# Binding an acidic, aromatic groove: a helical minibinder against an SMI1/KNR4 family protein

The target is an SMI1/KNR4 family protein from *Mycobacteroides abscessus*. Its site sets a mixed chemical problem: greasy methionine and leucine side chains lie beside exposed aromatic rings, and acidic residues ring the patch. A binder has to bury the first, stack against the second and answer the charge of the third. All structures and outcomes here were computed from models, not measured in an experiment.

Target sequence: SDHPREGAPFPTPPPEAHPQVLIIAQTTFVSCQTDKDTHMHPLIDRLDRALREQRPRSYADLRPGASQKEIAALRACAGMPLPELLIELLQWRNGQQRCTLHYNQSLMSADHIIQTTEMMRVLGDGEFDHKDWWCHNWIPFLHNGGGDHLCVDLDGAFADEGGIPGQIIDFCHDAEFRDILYPSFSAWLEMLVASTERGMWSDEDGQPESWKASKVYLDSLSSGYPKPVRLDIPYD

Starting binder sequence: DKYRKKIEAMIEKLEAMIDEQANEEDAEEDKEELEELEGAYEEATDDQEQYKVLSKLVGLMLRIIDQKEIE

The two are predicted to dock like this:
């Protein structure tokens, strides 16, 4: 958001022949520049509050929000439109250091996303594109410190299995399958916010008290997901 | 055969990435894992075994990138 760029006094026209100019009309209300500058997306506002209340150590571990320069670099890396809610999330906080956000995965910074995406595009375009290990327009946004990621899939891989553009893919580097976890970034964020508000996850490492109870709740939020997809790995 | 050139290129890239790591304990751990994967590569006799080695090499590369976020 923006605010008082107008810390400067109002503009004064050049005096013309009279040395006294009383400039009071410019005390108009310019400090309230736009409502856009003060408005956080409601889901992110709820997440901020839920983390402060339910996961204060994870909340304290979040890094300051990404700059406009970092966001511009991320958009340039992606090369196609990103979900705006992902951008707003990163503007709110630009990654974590030790704690998790979603189960055992931590929020990646914009720079971490860029580095991973660029590396995997170089590798995947030549080696894995046909093998479905990593599709070119998957954009990772969470990591577990061991090479696994949740990704937004900008193109909608796996159309025959119900895949759609904007869906969330669970990339596990050792798995011969991929799970489609959510139909959109907003669906993922809605789940995260709701589950965090309920206190489902331990503070630092995101562990639930009961896996069974957590699954029952999460299934109630997301009909038809996850959708598992077996990779067609060529063996000769 | 298709995977052998890819595996060898990945090993060279990983060696360079490990040499650039600032944290010496992490670098030593990653070097040990790479050596184990090199051994598995030498023992691999078919495309399936080679593919599994390649997948683990990619996983190691991603782990190195991820670990940069940990202080």
């Amino acid at each position: 958001s923006d605010h008082p760029r107008e810390g400067a006094p109002f503009p004064t026209p050049p005096p013309e022949a009279h040395p006294q100019v009383l400039i009071i009309a410019q005390t108009t209300f310019v400090s309230c520049q736009t409502d856009k500058d003060t408005h956080m997306h409601p889901l992110i506002d709820r997440l901020d509050r839920a983390l402060r209340e339910q996961r204060p150590r994870s909340y304290a571990d979040l890094r300051p929000g990404a700059s406009q320069k970092e966001i511009a670099a991320l958009r340039a890396c992606a090369g196609m439109p990103l979900p705006e809610l992902l951008i707003e999330l990163l503007q709110w906080r630009n990654g974590q250091q030790r704690c998790t956000l979603h189960y055992n995965q931590s929020l990646m910074s914009a720079d971490h996303i860029i580095q991973t995406t660029e590396m995997m595009r170089v590798l995947g375009d030549g080696e894995f594109d046909h093998k479905d290990w990593w599709c070119h327009n998957w954009i990772p946004f969470l990591h577990n410190g061991g090479g696994d990621h949740l990704c937004v899939d900008l193109d909608g891989a796996f159309a025959d299995e119900g895949g759609i553009p904007g869906q969330i893919i669970d990339f596990c580097h050792d798995a011969e399958f991929r799970d489609i976890l959510y139909p959109s970034f907003s669906a993922w964020l809605e789940m995260l916010v709701a589950s965090t508000e309920r206190g489902m996850w331990s503070d630092e490492d995101g562990q639930p008290e009961s896996w069974k109870a957590s699954k029952v709740y999460l299934d109630s939020l997301s009909s038809g997901y996850p959708k598992p997809v077996r990779l067609d790995i060529p063996y000769d | 055969d298709k995977y052998r050139k890819k595996i060898e290129a990945m090993i060279e890239k990983l060696e360079a990435m490990i040499d650039e790591q600032a944290n010496e304990e992490d670098a030593e751990e990653d070097k040990e894992e790479l050596e184990e994967l090199e051994g598995a590569y030498e023992e691999a006799t078919d495309d399936q075994e080679q593919y599994k080695v390649l997948s683990k090499l990619v996983g190691l590369m991603l782990r190195i990138i991820d670990q940069k976020e940990i202080e």

In the starting model, two binder helices did most of the work. On helix 1, K6, M10 and K13 lay along the target's E127, L123 and M119. On helix 3, Y51, L54 and V58 met the target's F128 and W133, M61 and L62 covered its M119 and M120, and D66 reached its H112 and H143. The binder's D47 sat uncomfortably close to the target's D236, since both are acidic.

## Round 1: Q48->W/M61->S

This pair ranked worse than the starting design in the predictions, so the parent stayed. Both residues are on helix 3. Q48 had packed on the target's Y235; W48 kept that contact and added I233. M61 had packed on M119, which S61 hardly reached. Small, polar serine probably gave up useful greasy contact, though the two effects cannot be separated.

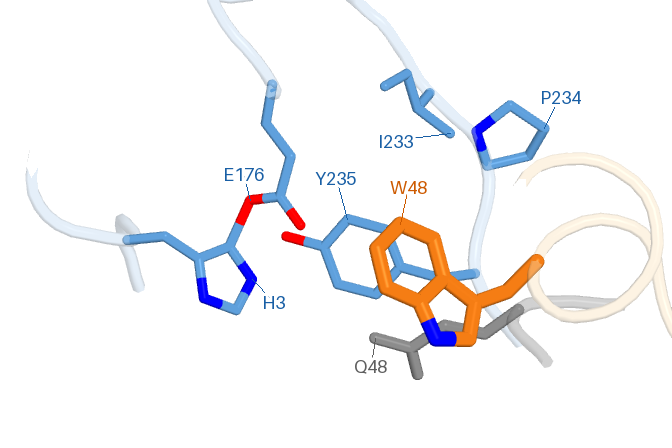
Q48->W, with the old side chain in gray, the new one in orange and the target's H3, E176, I233, P234 and Y235 in blue. Dashes in these pictures mark polar contacts in a single prediction; the text follows the consensus of the predictions, so the two can differ.

## Round 2: Y51->Q/G59->H

Predicted binding was far weaker, and the parent was kept. Y51, mid-helix 3, had packed on F128, W133 and I233 and hydrogen-bonded to W133; Q51 held no steady contact. H59 gained packing and a hydrogen bond at H173, where G59 had made only slight contact. Losing an aromatic ring among aromatic neighbors likely hurt, but the whole pose shifted, which blurs the cause.

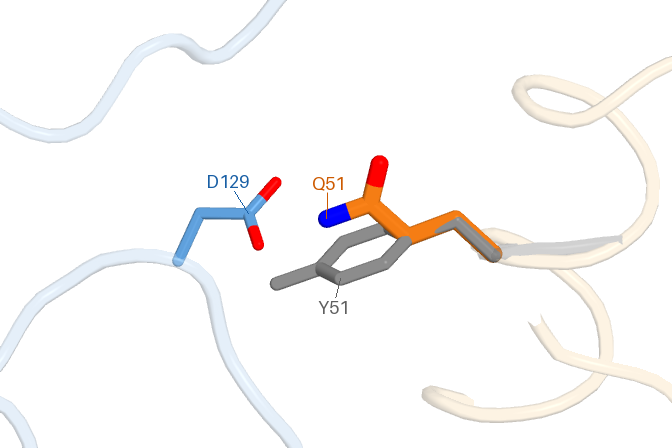
Y51->Q near the target's D129, with the old binder laid onto the new pose.

## Round 3: K13->I/D47->I

The modelled interface deteriorated, and the parent stayed. On helix 1, K13 had packed on M119; I13 had no steady contact. On helix 3, I47 replaced an acid facing D236, packed on P234 and D236, and formed a hydrogen bond to D236 through its own backbone. Isoleucine removes the like charge but offers an acid no charged partner, which may be why the swap did not pay. The loss at K13 may matter as much.

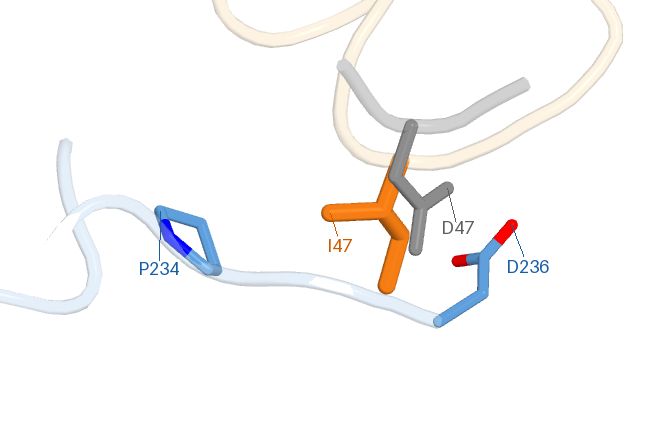
D47->I beside the target's P234 and D236.

## Round 4: S55->R/K56->R

This pair was predicted to strengthen binding and became the new parent. S55, on helix 3, had packed only on W133. R55 packed on F128, W133 and D174, hydrogen-bonded to the backbone of D174 and formed a salt bridge with E176. Residue 56 grazed D174 both before and after. A long, positive side chain plausibly suits this acidic edge, although R56 came along and its share is unknown.

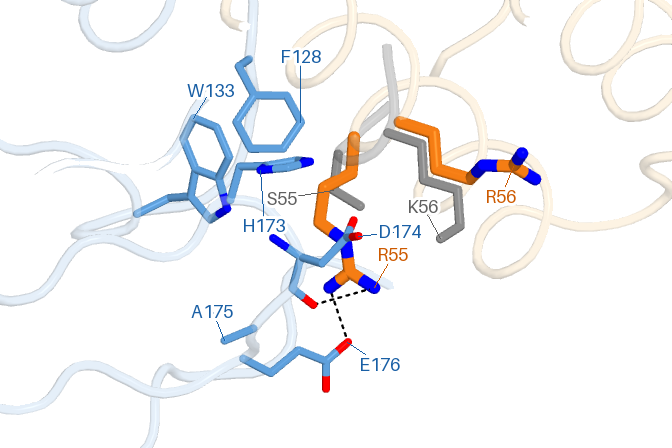
S55->R and K56->R beside the target's F128, W133, H173, D174, A175 and E176.

## Round 5: K2->R/L62->Q

A large predicted loss followed, and the parent was retained. In the loop before helix 1, K2 had hydrogen-bonded to the backbone of P234; R2 added salt bridges with D129 and D236. On helix 3, L62 had packed on M120, G147 and F171. Q62 lost F171 and gained a hydrogen bond to H149. Placing a polar side chain in a greasy pocket probably cost more than the new charge pairs returned.

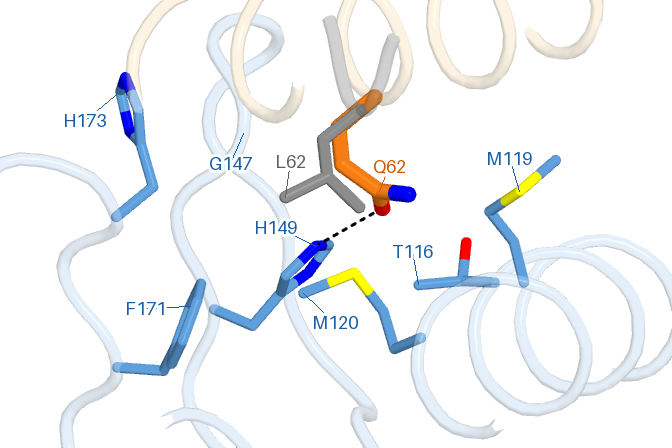
L62->Q among the target's T116, M119, M120, G147, H149, F171 and H173.

## Round 6: V58->A

This single mutation ranked better in the predictions and was carried forward. On helix 3, V58 had packed on L123, F128 and W133, and A58 touched the same three. Over on helix 1, Y3 exchanged its hydrogen bond to the backbone of P234 for one to D129, and K6 gained one to the backbone of G126. The smaller side chain may simply relieve crowding beside the rings, but the contacts do not prove it.

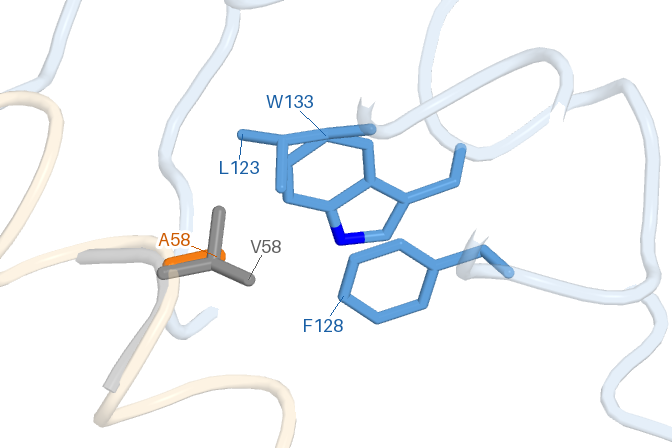
V58->A facing the target's L123, F128 and W133.

## Round 7: L54->Y/R55->K

Predicted binding was weaker, leaving the parent in place. L54 had packed on F128; Y54 kept that and added packing and a hydrogen bond at E127, plus a hydrogen bond to the backbone of L123. K55 held the salt bridge with E176 but lost R55's packing on H173 and its hydrogen bond to the backbone of D174. Lysine carries the same charge as arginine with fewer hydrogen-bonding groups, a possible reason for the drop, though Y54 may share the blame.

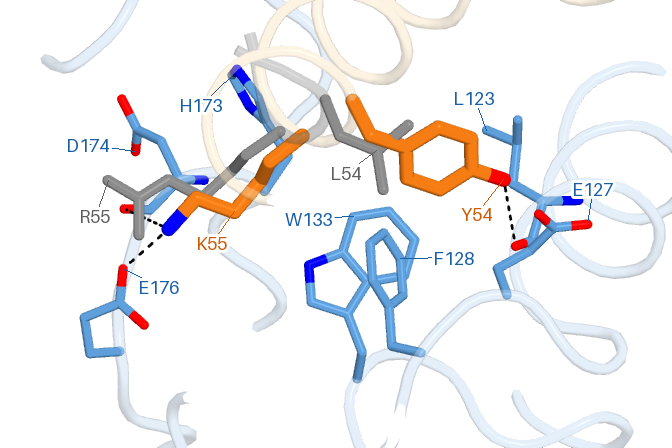
L54->Y and R55->K near the target's L123, E127, F128, W133, H173, D174 and E176.

## Round 8: K68->E/I70->R

No real change was predicted, and the parent stayed. Near the end of helix 3, K68 had hydrogen-bonded to Q115, a contact E68 lacked. I70 had bonded to Q97 through its own backbone, and R70 did the same. That bond does not rely on the side chain, which may help explain the tolerance.

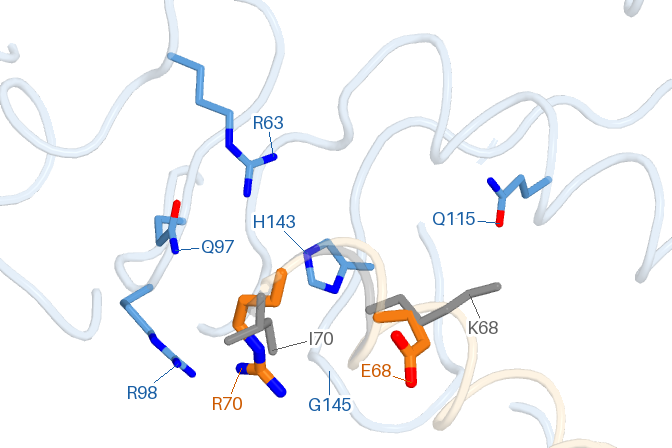
K68->E and I70->R near the target's R63, Q97, R98, Q115, H143 and G145.

## Round 9: Y51->N/K52->R

The pair ranked worse in the predictions and was not kept. In this parent, Y51 packed on F128, H130, I233 and Y235 and hydrogen-bonded to H130. N51 only skimmed E127, F128 and D129. R52 formed a new salt bridge with D236, where K52 had just grazed E176. Asparagine is probably too small and too polar to replace the tyrosine ring here, and the added charge pair did not make up the difference.

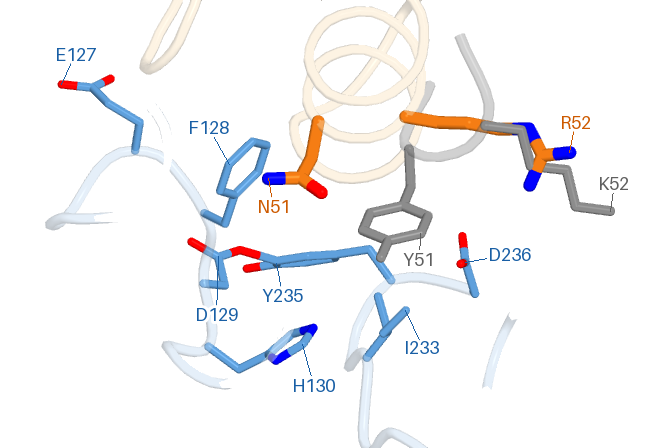
Y51->N and K52->R near the target's E127, F128, D129, H130, I233, Y235 and D236.

## Round 10: R55->E/R63->A

Predicted binding stayed level, so the parent did too. E55 kept packing on D174 but lost the salt bridge with E176 and placed a like charge beside it. The binder's R63 had packed on G146, and A63 still did. K6 gained a salt bridge with D129 as K2 lost its own. The charge reversal looks unfavorable, and the contacts do not clearly explain why it cost so little.

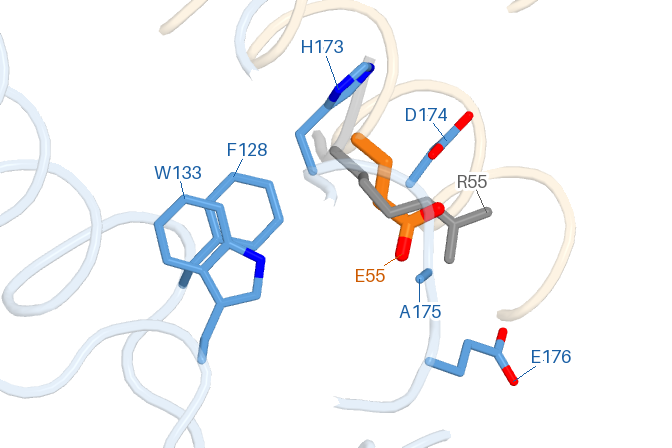
R55->E beside the target's F128, W133, H173, D174, A175 and E176.

## Round 11: K2->Q/E69->D

This pair came out about even with the parent, which was kept. Q2 lost K2's salt bridges with D129 and D236 but hydrogen-bonded to D236 and to the backbone of P234. Meanwhile K6 picked up a salt bridge with D129, which may have compensated. Near the end of helix 3, D69 kept E69's salt bridge with the target's R63, a hydrogen bond to S109 and packing on H112.

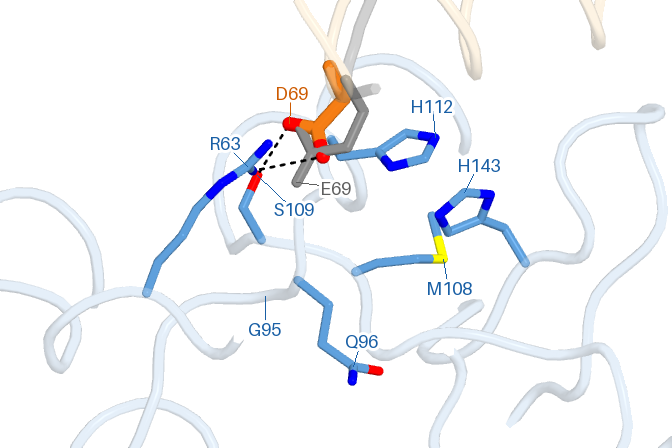
E69->D near the target's R63, G95, Q96, M108, S109, H112 and H143.

## Round 12: E69->Q

Tested alone, this mutation left predicted binding essentially unchanged, and the parent stayed. Q69 gave up the salt bridge with the target's R63 and the hydrogen bonds to S109. It kept packing on H112 and the hydrogen bond from its own backbone to R63. The surviving contacts may be the ones that matter, with the charge pair adding little.

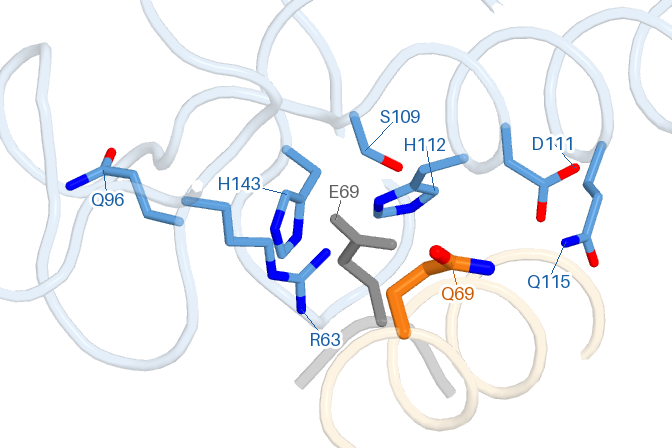
E69->Q near the target's R63, Q96, S109, D111, H112, Q115 and H143.

## Round 13: Q48->I/E69->W

Again the predictions showed no clear difference, and the parent was retained. I48 packed on Y235 just as Q48 had. W69 swapped the polar contacts of E69 for packing on D111 and H112, still bonding to the target's R63 through its backbone. Position 69 probably tolerates varied chemistry because H112 stays covered.

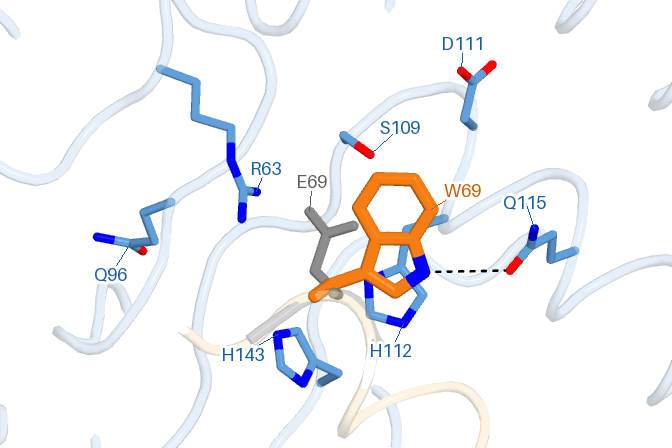
E69->W near the target's R63, Q96, S109, D111, H112, Q115 and H143.

## Round 14: D66->W/E69->Q

The modelled interface improved, and this pair became the new parent. D66, on helix 3, had hydrogen-bonded to H112 and to the backbones of G146 and G147. W66 dropped those bonds and packed on Q97, H112, H143 and G145. Q69 now hydrogen-bonded to S109, D111 and the backbone of H112. Since E69->Q alone had changed nothing, the gain points to W66 or to the combination; a broad aromatic ring plausibly suits a surface with two histidines.

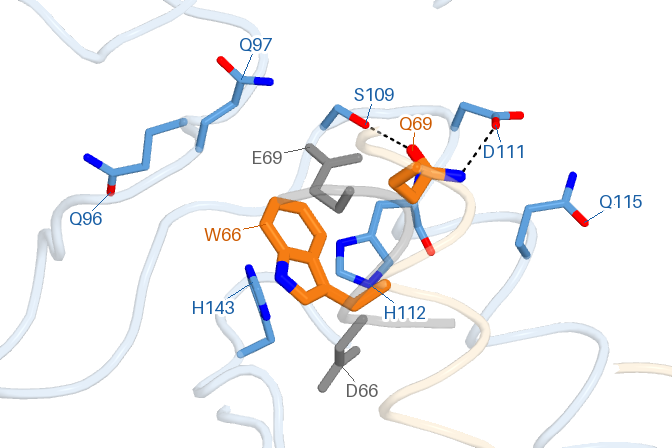
D66->W and E69->Q near the target's Q96, Q97, S109, D111, H112, Q115 and H143.

## Round 15: G59->Y

Predicted binding was far weaker, and the parent was kept. G59 sits on helix 3, where it lightly touched G146, G147 and H173. The tyrosine could not be placed reliably in the model, so its contacts cannot be read. The likeliest reason is size: a bulky ring replaced a residue with no side chain close to the target.

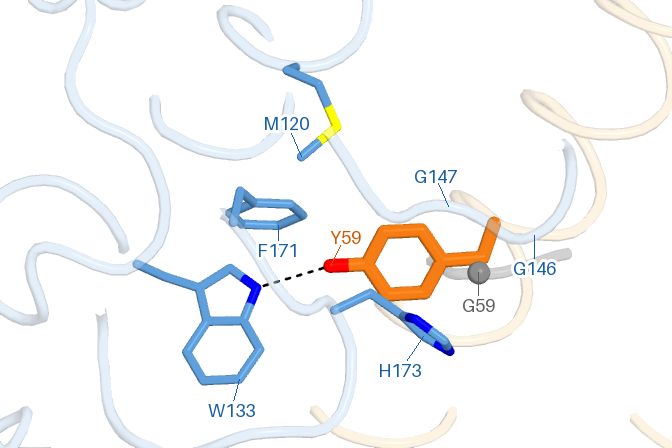
G59->Y near the target's M120, W133, G146, G147, F171 and H173.

## Round 16: D47->N

Little changed in the predictions, and the parent stayed. D47 had packed on Y235 and hydrogen-bonded to the backbone of D236, despite the like charge there. N47 removed that charge, kept Y235 and hydrogen-bonded to its backbone instead. K2, however, lost its salt bridge with D236, which may have offset the relief.

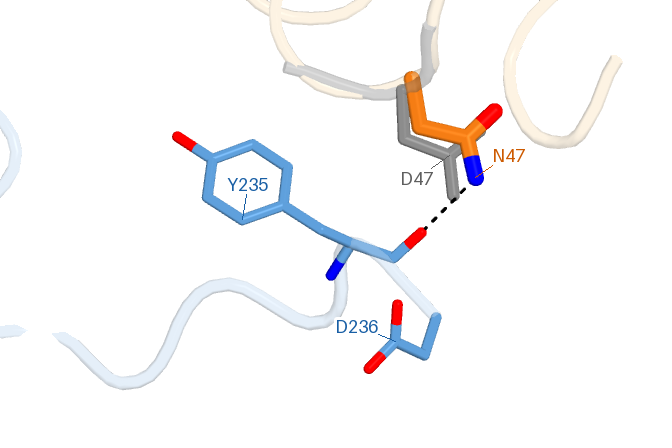
D47->N beside the target's Y235 and D236.

## Round 17: K13->E/R55->F

A large loss was predicted, and the parent was retained. K13 had formed a salt bridge with E127; E13 had no steady contact. F55 packed on F128, W133, D174 and I233 but lost R55's salt bridges with D174 and E176. Removing two positive charges from an acidic surface probably outweighed the extra aromatic packing, though neither mutation was tested alone.

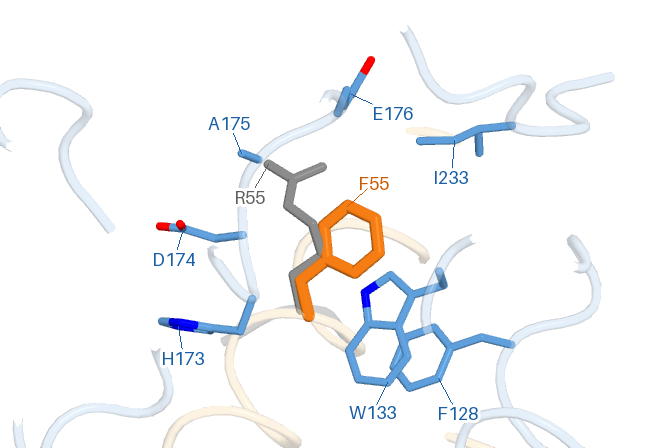
R55->F beside the target's F128, W133, H173, D174, A175, E176 and I233.

## Round 18: K6->S/A58->W

This pair ranked far worse in the predictions, so the parent stood. K6 had packed on E127 and paired with D129; S6 kept only a hydrogen bond to the backbone of E127. W58 packed on M120, L123 and F128 but lost A58's contact with W133. Nearby, K13 lost its salt bridge with E127. Both the missing charge and the crowding from a large side chain are plausible causes.

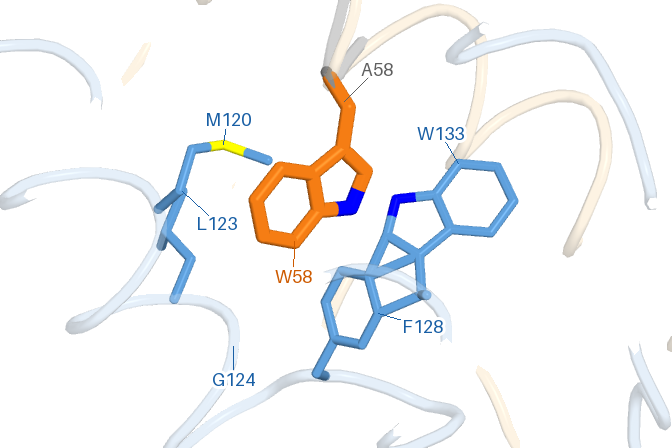
A58->W near the target's M120, L123, G124, F128 and W133.

## The final design

The best design is the parent that emerged from round 14. It carries S55->R, K56->R, V58->A, D66->W and E69->Q, and its predicted binding is far stronger than that of the starting design.

Final binder sequence: DKYRKKIEAMIEKLEAMIDEQANEEDAEEDKEELEELEGAYEEATDDQEQYKVLRRLAGLMLRIIWQKQIE

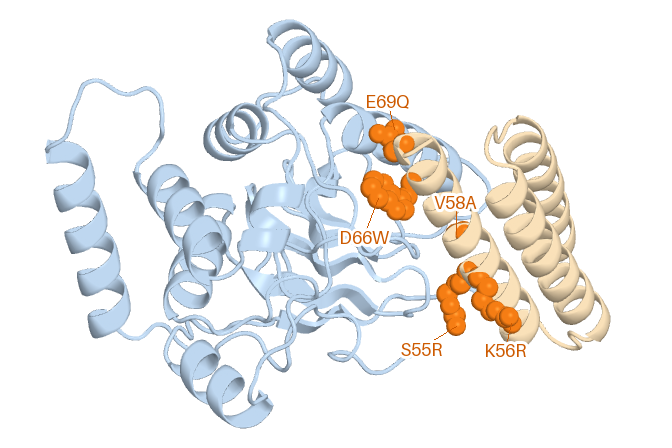
The whole final complex, with the target in pale blue, the binder in pale orange and the side chains that differ from the start as orange spheres.

## What this target wants from a binder

The predictions favor an aromatic side chain at 51, against the target's F128, H130, I233 and Y235: both polar replacements lost, though each came with a second mutation. They favor a small residue at 58, where alanine alone beat valine, and glycine at 59, where tyrosine alone was very costly. Leucine at 62 should probably stay greasy to cover M120.

At the acidic edge, arginine at 55 is the best-supported choice, facing D174 and E176. Lysine and phenylalanine ranked worse there and glutamate broke even, all in pairs, so its exact worth is uncertain. Positive charge at 6 and 13, near E127 and D129, also looks worth keeping, with the same caveat. Position 2 is less strict, since glutamine held level there.

Toward the end of helix 3, tryptophan at 66 is favored for covering H112 and H143, while 69 accepts several side chains. Position 47 tolerates asparagine as well as aspartate. What to avoid is polar side chains in the greasy center, bulk at 58 and 59, and trading away positive charge where the target is acidic.